# Interface changes in an antibody Fv designed against a BrnT family toxin

The target was a BrnT family toxin: MGGLDQFWQKQLVSIMGFDWNEANQTKNYFKHAVSWQEVEEIFANQPLLILPDQQHSKNEIRYYALGRTNQNKQLLIVFTIRQNLIRVISARNQNKKERQTYAKI

The starting Fv, numbered sequentially along each chain: VH: EVQLQQSGAELVKPGASVKLSCTASGFTFTSYFVHWVKQRPEKGLEWIGRISTRSGDTKYDPKFQDKATITADTSSNTAYLQLSSLTSEDTAVYYCAGRGIFGLLYWGQGTTLTVSS VL: DIQMTQSPASLSASVGETVTITCRASGNIYNNLAWYQQKQGKSPQLLVYNANGLLDGVPSRFSGSGSGTQYSLKINSLQPEDFGSYYCQHSYGNIVTFGGGTKLEIK

Here is the predicted structure of the unmutated complex.
Amino acid sequence: MGGLDQFWQKQLVSIMGFDWNEANQTKNYFKHAVSWQEVEEIFANQPLLILPDQQHSKNEIRYYALGRTNQNKQLLIVFTIRQNLIRVISARNQNKKERQTYAKI
Amino acid sequence: EVQLQQSGAELVKPGASVKLSCTASGFTFTSYFVHWVKQRPEKGLEWIGRISTRSGDTKYDPKFQDKATITADTSSNTAYLQLSSLTSEDTAVYYCAGRGIFGLLYWGQGTTLTVSS
Amino acid sequence: DIQMTQSPASLSASVGETVTITCRASGNIYNNLAWYQQKQGKSPQLLVYNANGLLDGVPSRFSGSGSGTQYSLKINSLQPEDFGSYYCQHSYGNIVTFGGGTKLEIK
């Protein structure tokens, strides 16, 4: 697990699942052609880079995840943790800079 | 507290099939992965496969591809392992486990399967 | 396919000793390695994640280390409750591979 120090890894270690609702389950498919199944896959595939989102973490810690689906589609996921579940905020394909970062890990 | 409760011990004859269950409780559920693991004393832990409880997507170790079928019922938070064409080699304890980001975090108590004529 | 070779297969030690269990991968696994403890008659329990992270509640006498293809679990000052079996585990793409296990017995 790259890019995340042990403090943040410890915040994630007990998480077992995802917090989907009807609105966020389909939003990224219609906006970015990214399904909720594809989002779940990146957390099971390697490599996976997780970084805290310091620019957007005002009252609740947000994280970036760079990963790949089972079909090798390269995604960026913005998420937070609620009640030990991953709450996905947004999911999209990686841009050029993000793909360069992901390739180095 | 997260708990995985497995079905009781089974005694079955060679050639039969069996379906083992694993029911999750103790968390706010949406979607997670359930893994199945076989243990014979001399072979240690052997991964059988896993399922996404929301999508039904499965993956198996090749040596279990023709032996095992993993399914799930999201309405009951229950995953199942079906084993077909049973032989004495299938005698083992079978565990279900819930996957966290970094490993198999929660484990059921195990179900003992005995295949005997 | 990554193969995990764990050694030793069995190990005898006395309370108070320090032991090391090793796990070798057939290729680089990028610290995606976990260690599990299984006491006699019980389910396995996760001890170490990401090669060196201790799960909450695991005593500090346990430590994981390694990188690349070589990984170790060290148990300092063995206690009676530490005897049992230990397994390393690698995962990739929701595929799980266990090492062969190490049975740690009281001498």

All structures and effects on binding described here came from computed models of the complex rather than from measurements.

## The heavy-chain CDR3 and surrounding loops

The first mutant changed heavy-chain isoleucine 101 to proline, heavy-chain phenylalanine 102 to leucine and light-chain aspartate 56 to glycine, and it ranked far below the starting design. Originally, Ile101 lay against target Leu12, Ile15 and Ile86 and formed a backbone hydrogen bond with Ile15. Phe102 covered target Met1, Gln9, Leu12 and Val13, while Asp56 formed a salt bridge with target Lys10. The mutant could not be placed reliably on the target. Proline lacks an amide hydrogen and may have disrupted the backbone pairing, but its effect was not isolated.

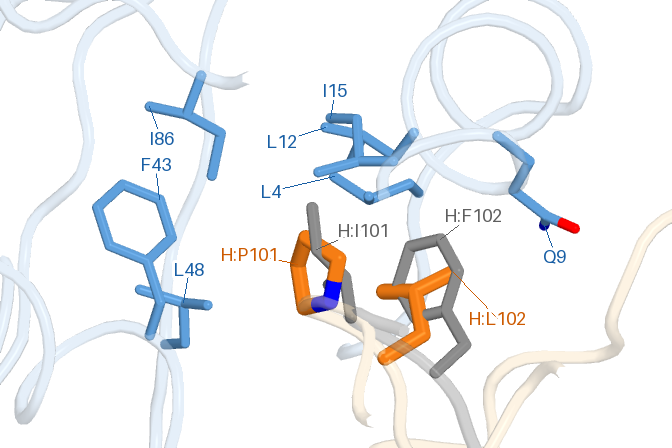
Heavy-chain isoleucine 101 to proline and phenylalanine 102 to leucine, with old side chains in gray, new ones in orange and target residues, including Leu12, Ile15 and Ile86, in blue. In every panel, a dashed line is a polar contact in that particular model; only those that persist from model to model count as bonds in the text.

Changing heavy-chain phenylalanine 33 to serine, heavy-chain glycine 100 to phenylalanine and light-chain aspartate 56 to asparagine gave a large predicted loss. In the starting design, Phe33 only grazed target Glu40, and Gly100 brushed target Ile15 and Met16. No dependable binding mode emerged, so crowding by the new ring and loss of the charge facing target Lys10 remained only possible explanations.

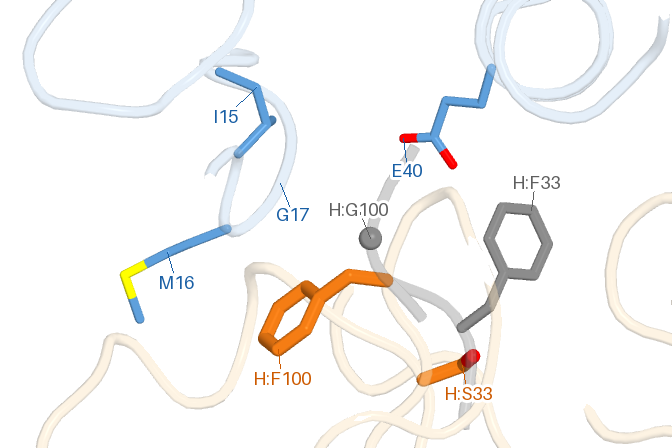
Heavy-chain glycine 100 to phenylalanine and phenylalanine 33 to serine, near target Ile15, Met16 and Glu40.

A mutant combining heavy-chain phenylalanine 102 to tyrosine with light-chain asparagine 50 to glycine scored far below the start. Glycine removed the side chain that had hydrogen-bonded to target Gln9, while tyrosine added a hydroxyl to the ring beside that same residue. The modelled complex was too uncertain to show which mattered.

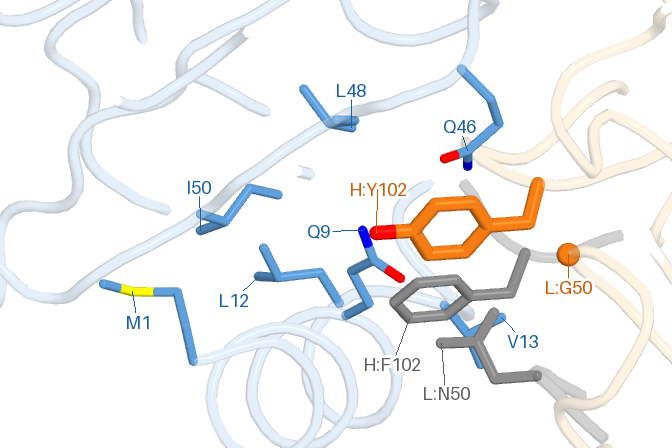
Heavy-chain phenylalanine 102 to tyrosine and light-chain asparagine 50 to glycine, with target Gln9, Leu12 and Val13.

With heavy-chain arginine 99 changed to lysine and phenylalanine 102 to aspartate, predicted affinity decreased sharply. Arg99 had rested against target Ala44, but the mutant's contacts could not be assigned. Lysine preserved the positive charge, so the likelier problem was aspartate, which is costly to bury beside nonpolar residues such as target Leu12 and Val13.

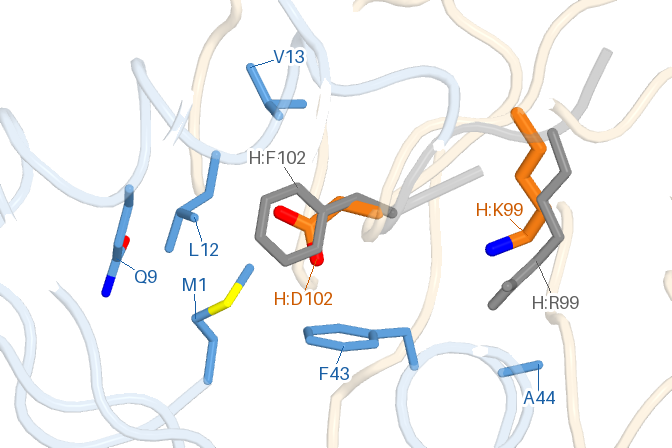
Heavy-chain phenylalanine 102 to aspartate and arginine 99 to lysine, with target Leu12, Val13 and Ala44.

## The heavy-chain CDR2 and CDR3 and the light-chain flank

Heavy-chain serine 55 to threonine, heavy-chain glycine 100 to aspartate and light-chain serine 91 to methionine together ranked much lower than the start. Ser55 had sat against target Trp36, and Ser91 had made marginal contact with target Gln46. Each change enlarged a small residue, and Asp100 also introduced charge near target Ile15 and Met16. Bulk or charge could have interfered, although no trustworthy complex was obtained.

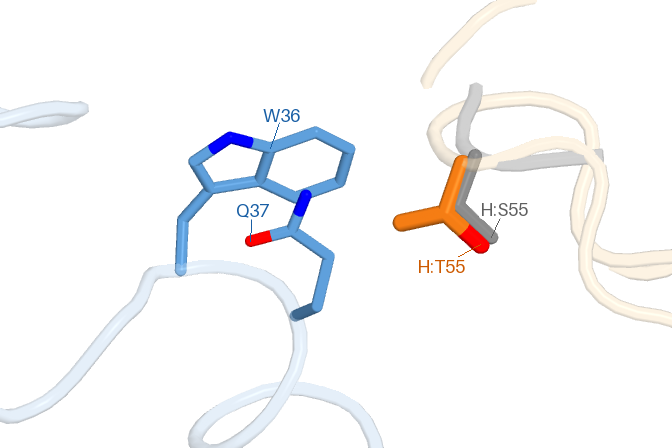
Heavy-chain serine 55 to threonine, overlaid on the earlier design's pose beside target Trp36 and Gln37.

The mutant with heavy-chain arginine 54 to valine and light-chain tyrosine 49 to arginine was expected to be a far weaker binder. Arg54 had hydrogen-bonded to target Gln25 and leaned on target Trp36, while Tyr49 had covered target Val13. A valine side chain cannot make that bond, and arginine probably suited the nonpolar contact poorly. The mutant's position on the target was unresolved.

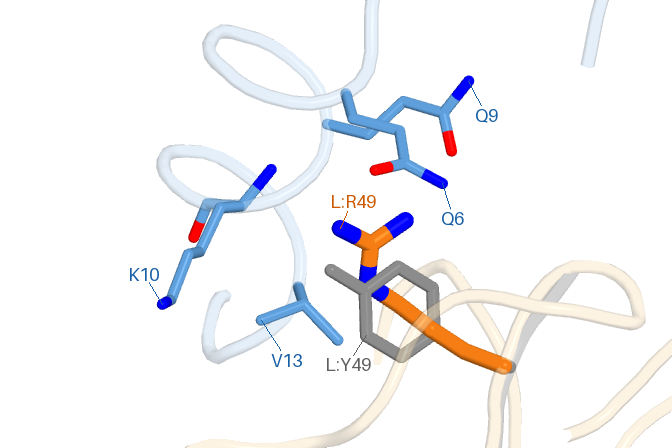
Light-chain tyrosine 49 to arginine, overlaid on the earlier design's pose near target Gln9, Lys10 and Val13.

Changing heavy-chain phenylalanine 102 to glutamine, light-chain tyrosine 49 to tryptophan and light-chain glycine 93 to methionine produced a large predicted loss. Both rings that had met target Val13 were replaced, one by a polar side chain and the other by a larger ring. Gly93, which had skimmed target Ala44 and Asn45, gained bulk. Without a reliable model, no single cause could be identified.

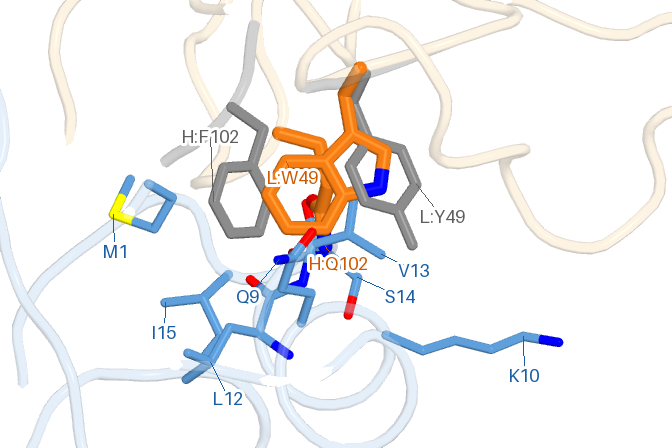
Light-chain tyrosine 49 to tryptophan and heavy-chain phenylalanine 102 to glutamine, overlaid on the earlier design's pose with target Gln9, Leu12 and Val13.

Heavy-chain glycine 98 to aspartate, combined with light-chain aspartate 56 to proline and glycine 93 to tryptophan, scored far below the start. Gly98 had lightly touched target Met16, a nonpolar neighbour for a new charge. Proline could not keep the salt bridge to target Lys10, and tryptophan may have lacked room. No convincing placement was found, and the starting sequence remained the best design so far.

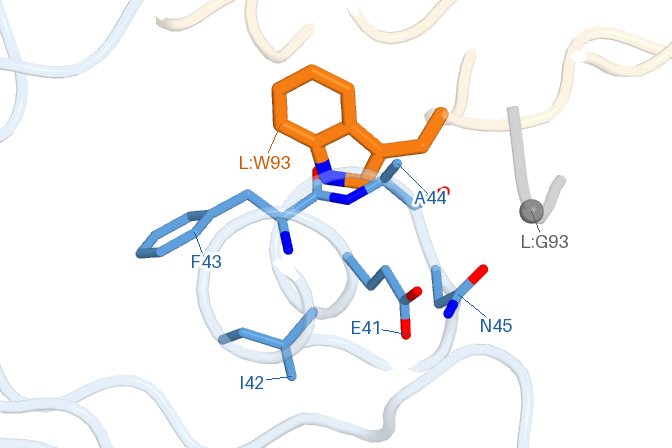
Light-chain glycine 93 to tryptophan, overlaid on the earlier design's pose near target Phe43, Ala44 and Asn45.

## The heavy-chain CDR1 and its neighbours

Changing heavy-chain phenylalanine 27 to leucine and serine 52 to isoleucine gave a large predicted gain. Ser52 had scarcely reached target Glu40, whereas Ile52 lay against Glu40, Glu41 and Ala44 of that helix. Leu27 traded the ring's contact with target Met16 for glancing contacts with Met16 and Leu85. Elsewhere, heavy-chain Phe33 settled against target Phe18, Phe43 and Ala44, and light-chain Asn32 lost its contact with target Gln46. Broader nonpolar packing around the helix plausibly explained the gain, though neither change was tested alone. Both were carried forward in the new best design so far.

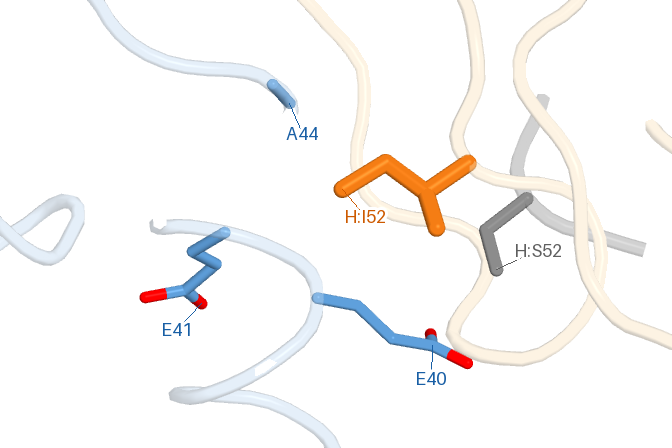
Heavy-chain serine 52 to isoleucine, with target Glu40, Glu41 and Ala44.

On this background, heavy-chain tyrosine 32 to leucine with phenylalanine 102 to tyrosine ranked far lower. Direct contacts did not explain the result: Leu32 still met target Met16, and Tyr102 still met target Gln9, Leu12 and Val13. However, heavy-chain Ser31 lost its hydrogen bonds to target Glu40 and the Phe18 backbone, and heavy-chain Arg54 lost its bond to target Gln25. New contacts, including a hydrogen bond from heavy-chain Arg50 to target Asn45, apparently did not compensate.

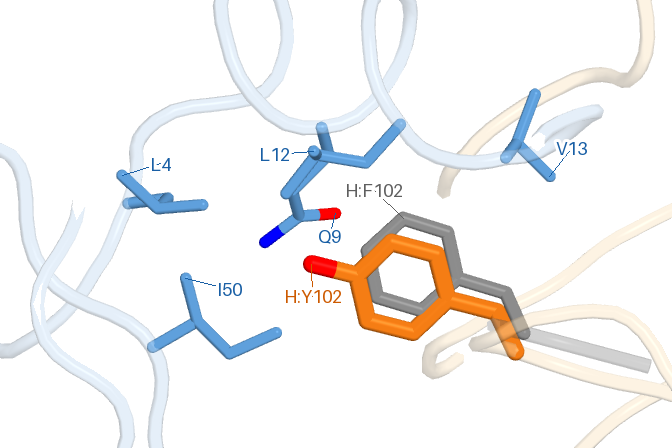
Heavy-chain phenylalanine 102 to tyrosine, with target Gln9, Leu12 and Val13.

When heavy-chain tyrosine 32 to leucine was paired with glycine 100 to alanine, predicted affinity decreased. Leu32 kept the contact with target Met16, and Ala100 rested on target Ser14, whereas glycine had grazed Ile15. Heavy-chain Arg54 gained a salt bridge to target Glu40, but the same Ser31 and Arg54 hydrogen bonds disappeared, suggesting a poorer fit of these loops.

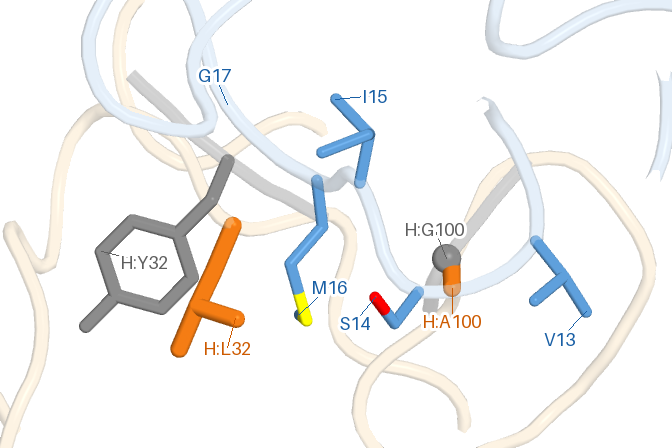
Heavy-chain glycine 100 to alanine and tyrosine 32 to leucine, with target Ser14, Ile15 and Met16.

Heavy-chain phenylalanine 33 to isoleucine with light-chain asparagine 94 to glycine scored far below the best design so far. Ile33 retained target Ala44 but no longer reached Phe18 or Phe43. Asn94 had contacted target Asn45 and hydrogen-bonded to the Gln46 backbone, a stretch that glycine only brushed. Heavy-chain Ser31 again lost its hydrogen bonds, and heavy-chain Ile52 lost target Glu40. Both the aromatic and the polar losses probably contributed.

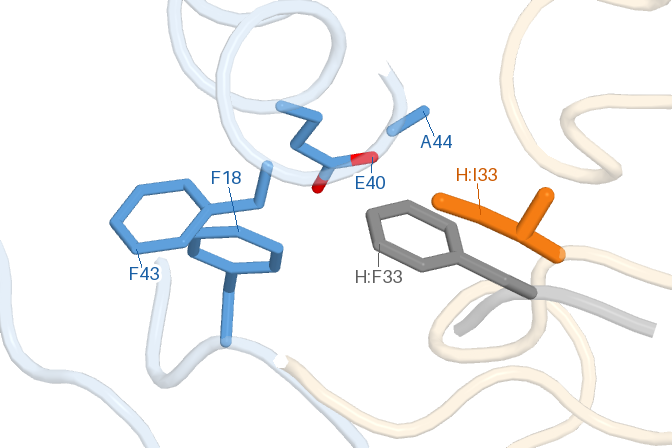
Heavy-chain phenylalanine 33 to isoleucine, with target Phe18, Phe43 and Ala44.

## The loops around target Ile15 and Met16

The mutant with heavy-chain arginine 99 to glycine, heavy-chain phenylalanine 102 to tyrosine and light-chain glycine 53 to valine ranked higher and became the best design so far. Gly99 gave up arginine's hydrogen bonds to the backbone of target Phe43 and Ala44, and only skimmed target Ile15 and Met16. Tyr102 kept the ring's existing partners, while Val53 reached target Gln6 from a position that had lacked a steady contact.

Heavy-chain Leu27 gained target Gln83 and Asn84, and heavy-chain Phe29 gained target Met16. Meanwhile, heavy-chain Phe33 and Ile52 lost target Ala44, and Ile52 also lost Glu41. Removing the long arginine may have let the loops reseat, but the predicted gain belonged to the combination, which was carried forward whole.

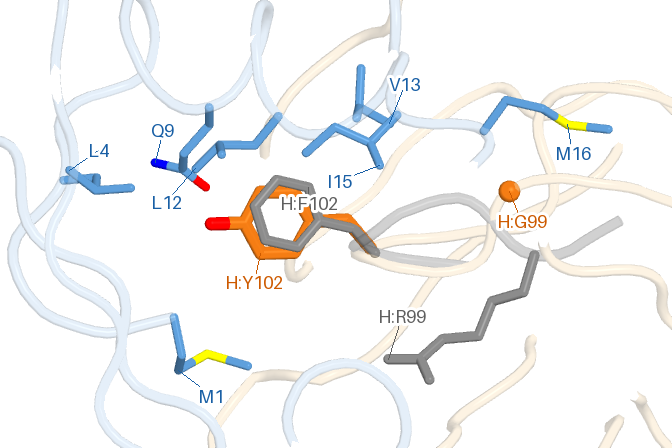
Heavy-chain phenylalanine 102 to tyrosine and arginine 99 to glycine, with target Leu12, Val13, Ile15 and Met16.

Changing heavy-chain tyrosine 32 to serine, isoleucine 101 to valine and tyrosine 106 to methionine was expected to give a weaker binder. Ser32 hardly reached target Met16, and the shorter Val101 kept target Ile15 but lost Phe43. Met106 still met target Met16 but lacked tyrosine's packing against target Ser14 and its hydrogen bond to that residue's backbone. Heavy-chain Phe29 also lost Met16. Thinner coverage of this nonpolar patch likely outweighed a new backbone hydrogen bond between heavy-chain Thr30 and target Phe18.

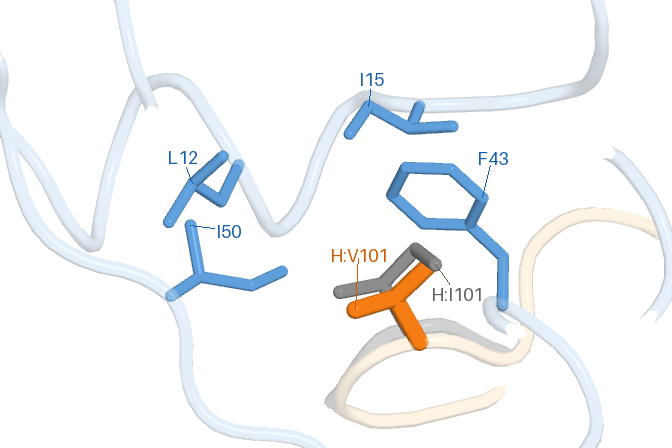
Heavy-chain isoleucine 101 to valine, with target Leu12, Ile15 and Phe43.

Heavy-chain leucine 27 to phenylalanine, tyrosine 32 to leucine and arginine 54 to glycine left predicted affinity about the same, and the changes were not kept. Phe27 retained target Leu85 but not Gln83 or Asn84, and Leu32 maintained contact with target Met16. Gly54 lost the hydrogen bond to target Gln25 and most of the contact with Trp36. New contacts from heavy-chain Ile52 to target Phe18, and from heavy-chain Ser55 to target Gln37 and Glu40, may have offset these losses.

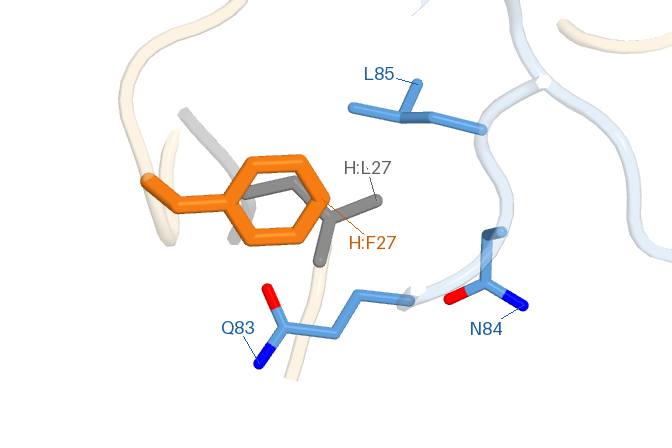
Heavy-chain leucine 27 to phenylalanine, with target Gln83, Asn84 and Leu85.

## The whole interface

The best design overall ranked far above the start and had a confidently modelled interface. It carried heavy-chain phenylalanine 27 to leucine, serine 52 to isoleucine, arginine 99 to glycine and phenylalanine 102 to tyrosine, plus light-chain glycine 53 to valine.

Its sequence: VH: EVQLQQSGAELVKPGASVKLSCTASGLTFTSYFVHWVKQRPEKGLEWIGRIITRSGDTKYDPKFQDKATITADTSSNTAYLQLSSLTSEDTAVYYCAGGGIYGLLYWGQGTTLTVSS VL: DIQMTQSPASLSASVGETVTITCRASGNIYNNLAWYQQKQGKSPQLLVYNANVLLDGVPSRFSGSGSGTQYSLKINSLQPEDFGSYYCQHSYGNIVTFGGGTKLEIK

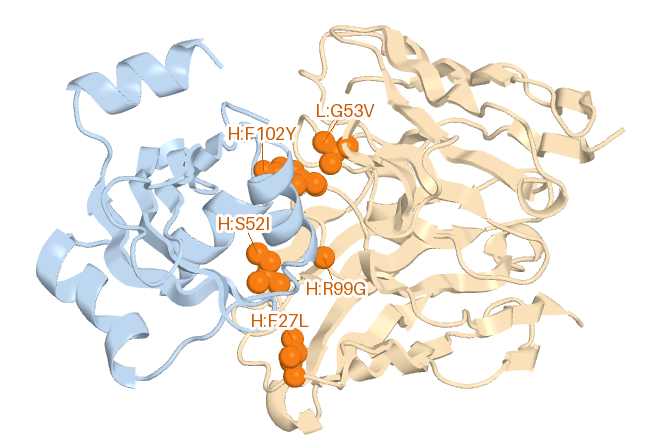
The final complex, with the target in pale blue, the binder in pale orange and side chains that differ from the start as orange spheres.

The predictions favored broad nonpolar coverage of the target from Leu12 to Phe18, together with Phe43. On the heavy chain, this meant an aromatic ring at 33, isoleucine at 101, phenylalanine or tyrosine at 102, and substantial side chains at 29, 32 and 106 around target Met16. Leucine at 27 and isoleucine at 52 were favored as a pair, while glycine at 99 was favored alongside Tyr102 and light-chain Val53.

The preferred model also kept polar contacts around this core. Heavy-chain Ser31 bonded to target Glu40 and the Phe18 backbone, while light-chain Asn50, Asp56 and Asn94 paired with target Gln9, Lys10 and Asn45, respectively. Light-chain Tyr49 covered target Val13.

Because every mutant combined changes, rules for single positions remained tentative, and Tyr102 itself appeared in both predicted losses and a predicted gain. With that caution, the predictions argued against enlarging heavy-chain Gly100 or light-chain Gly93, replacing the rings at heavy-chain 33 and 102 with nonaromatic side chains, removing the charge at light-chain 56, or disturbing the hydrogen bonds of heavy-chain Ser31.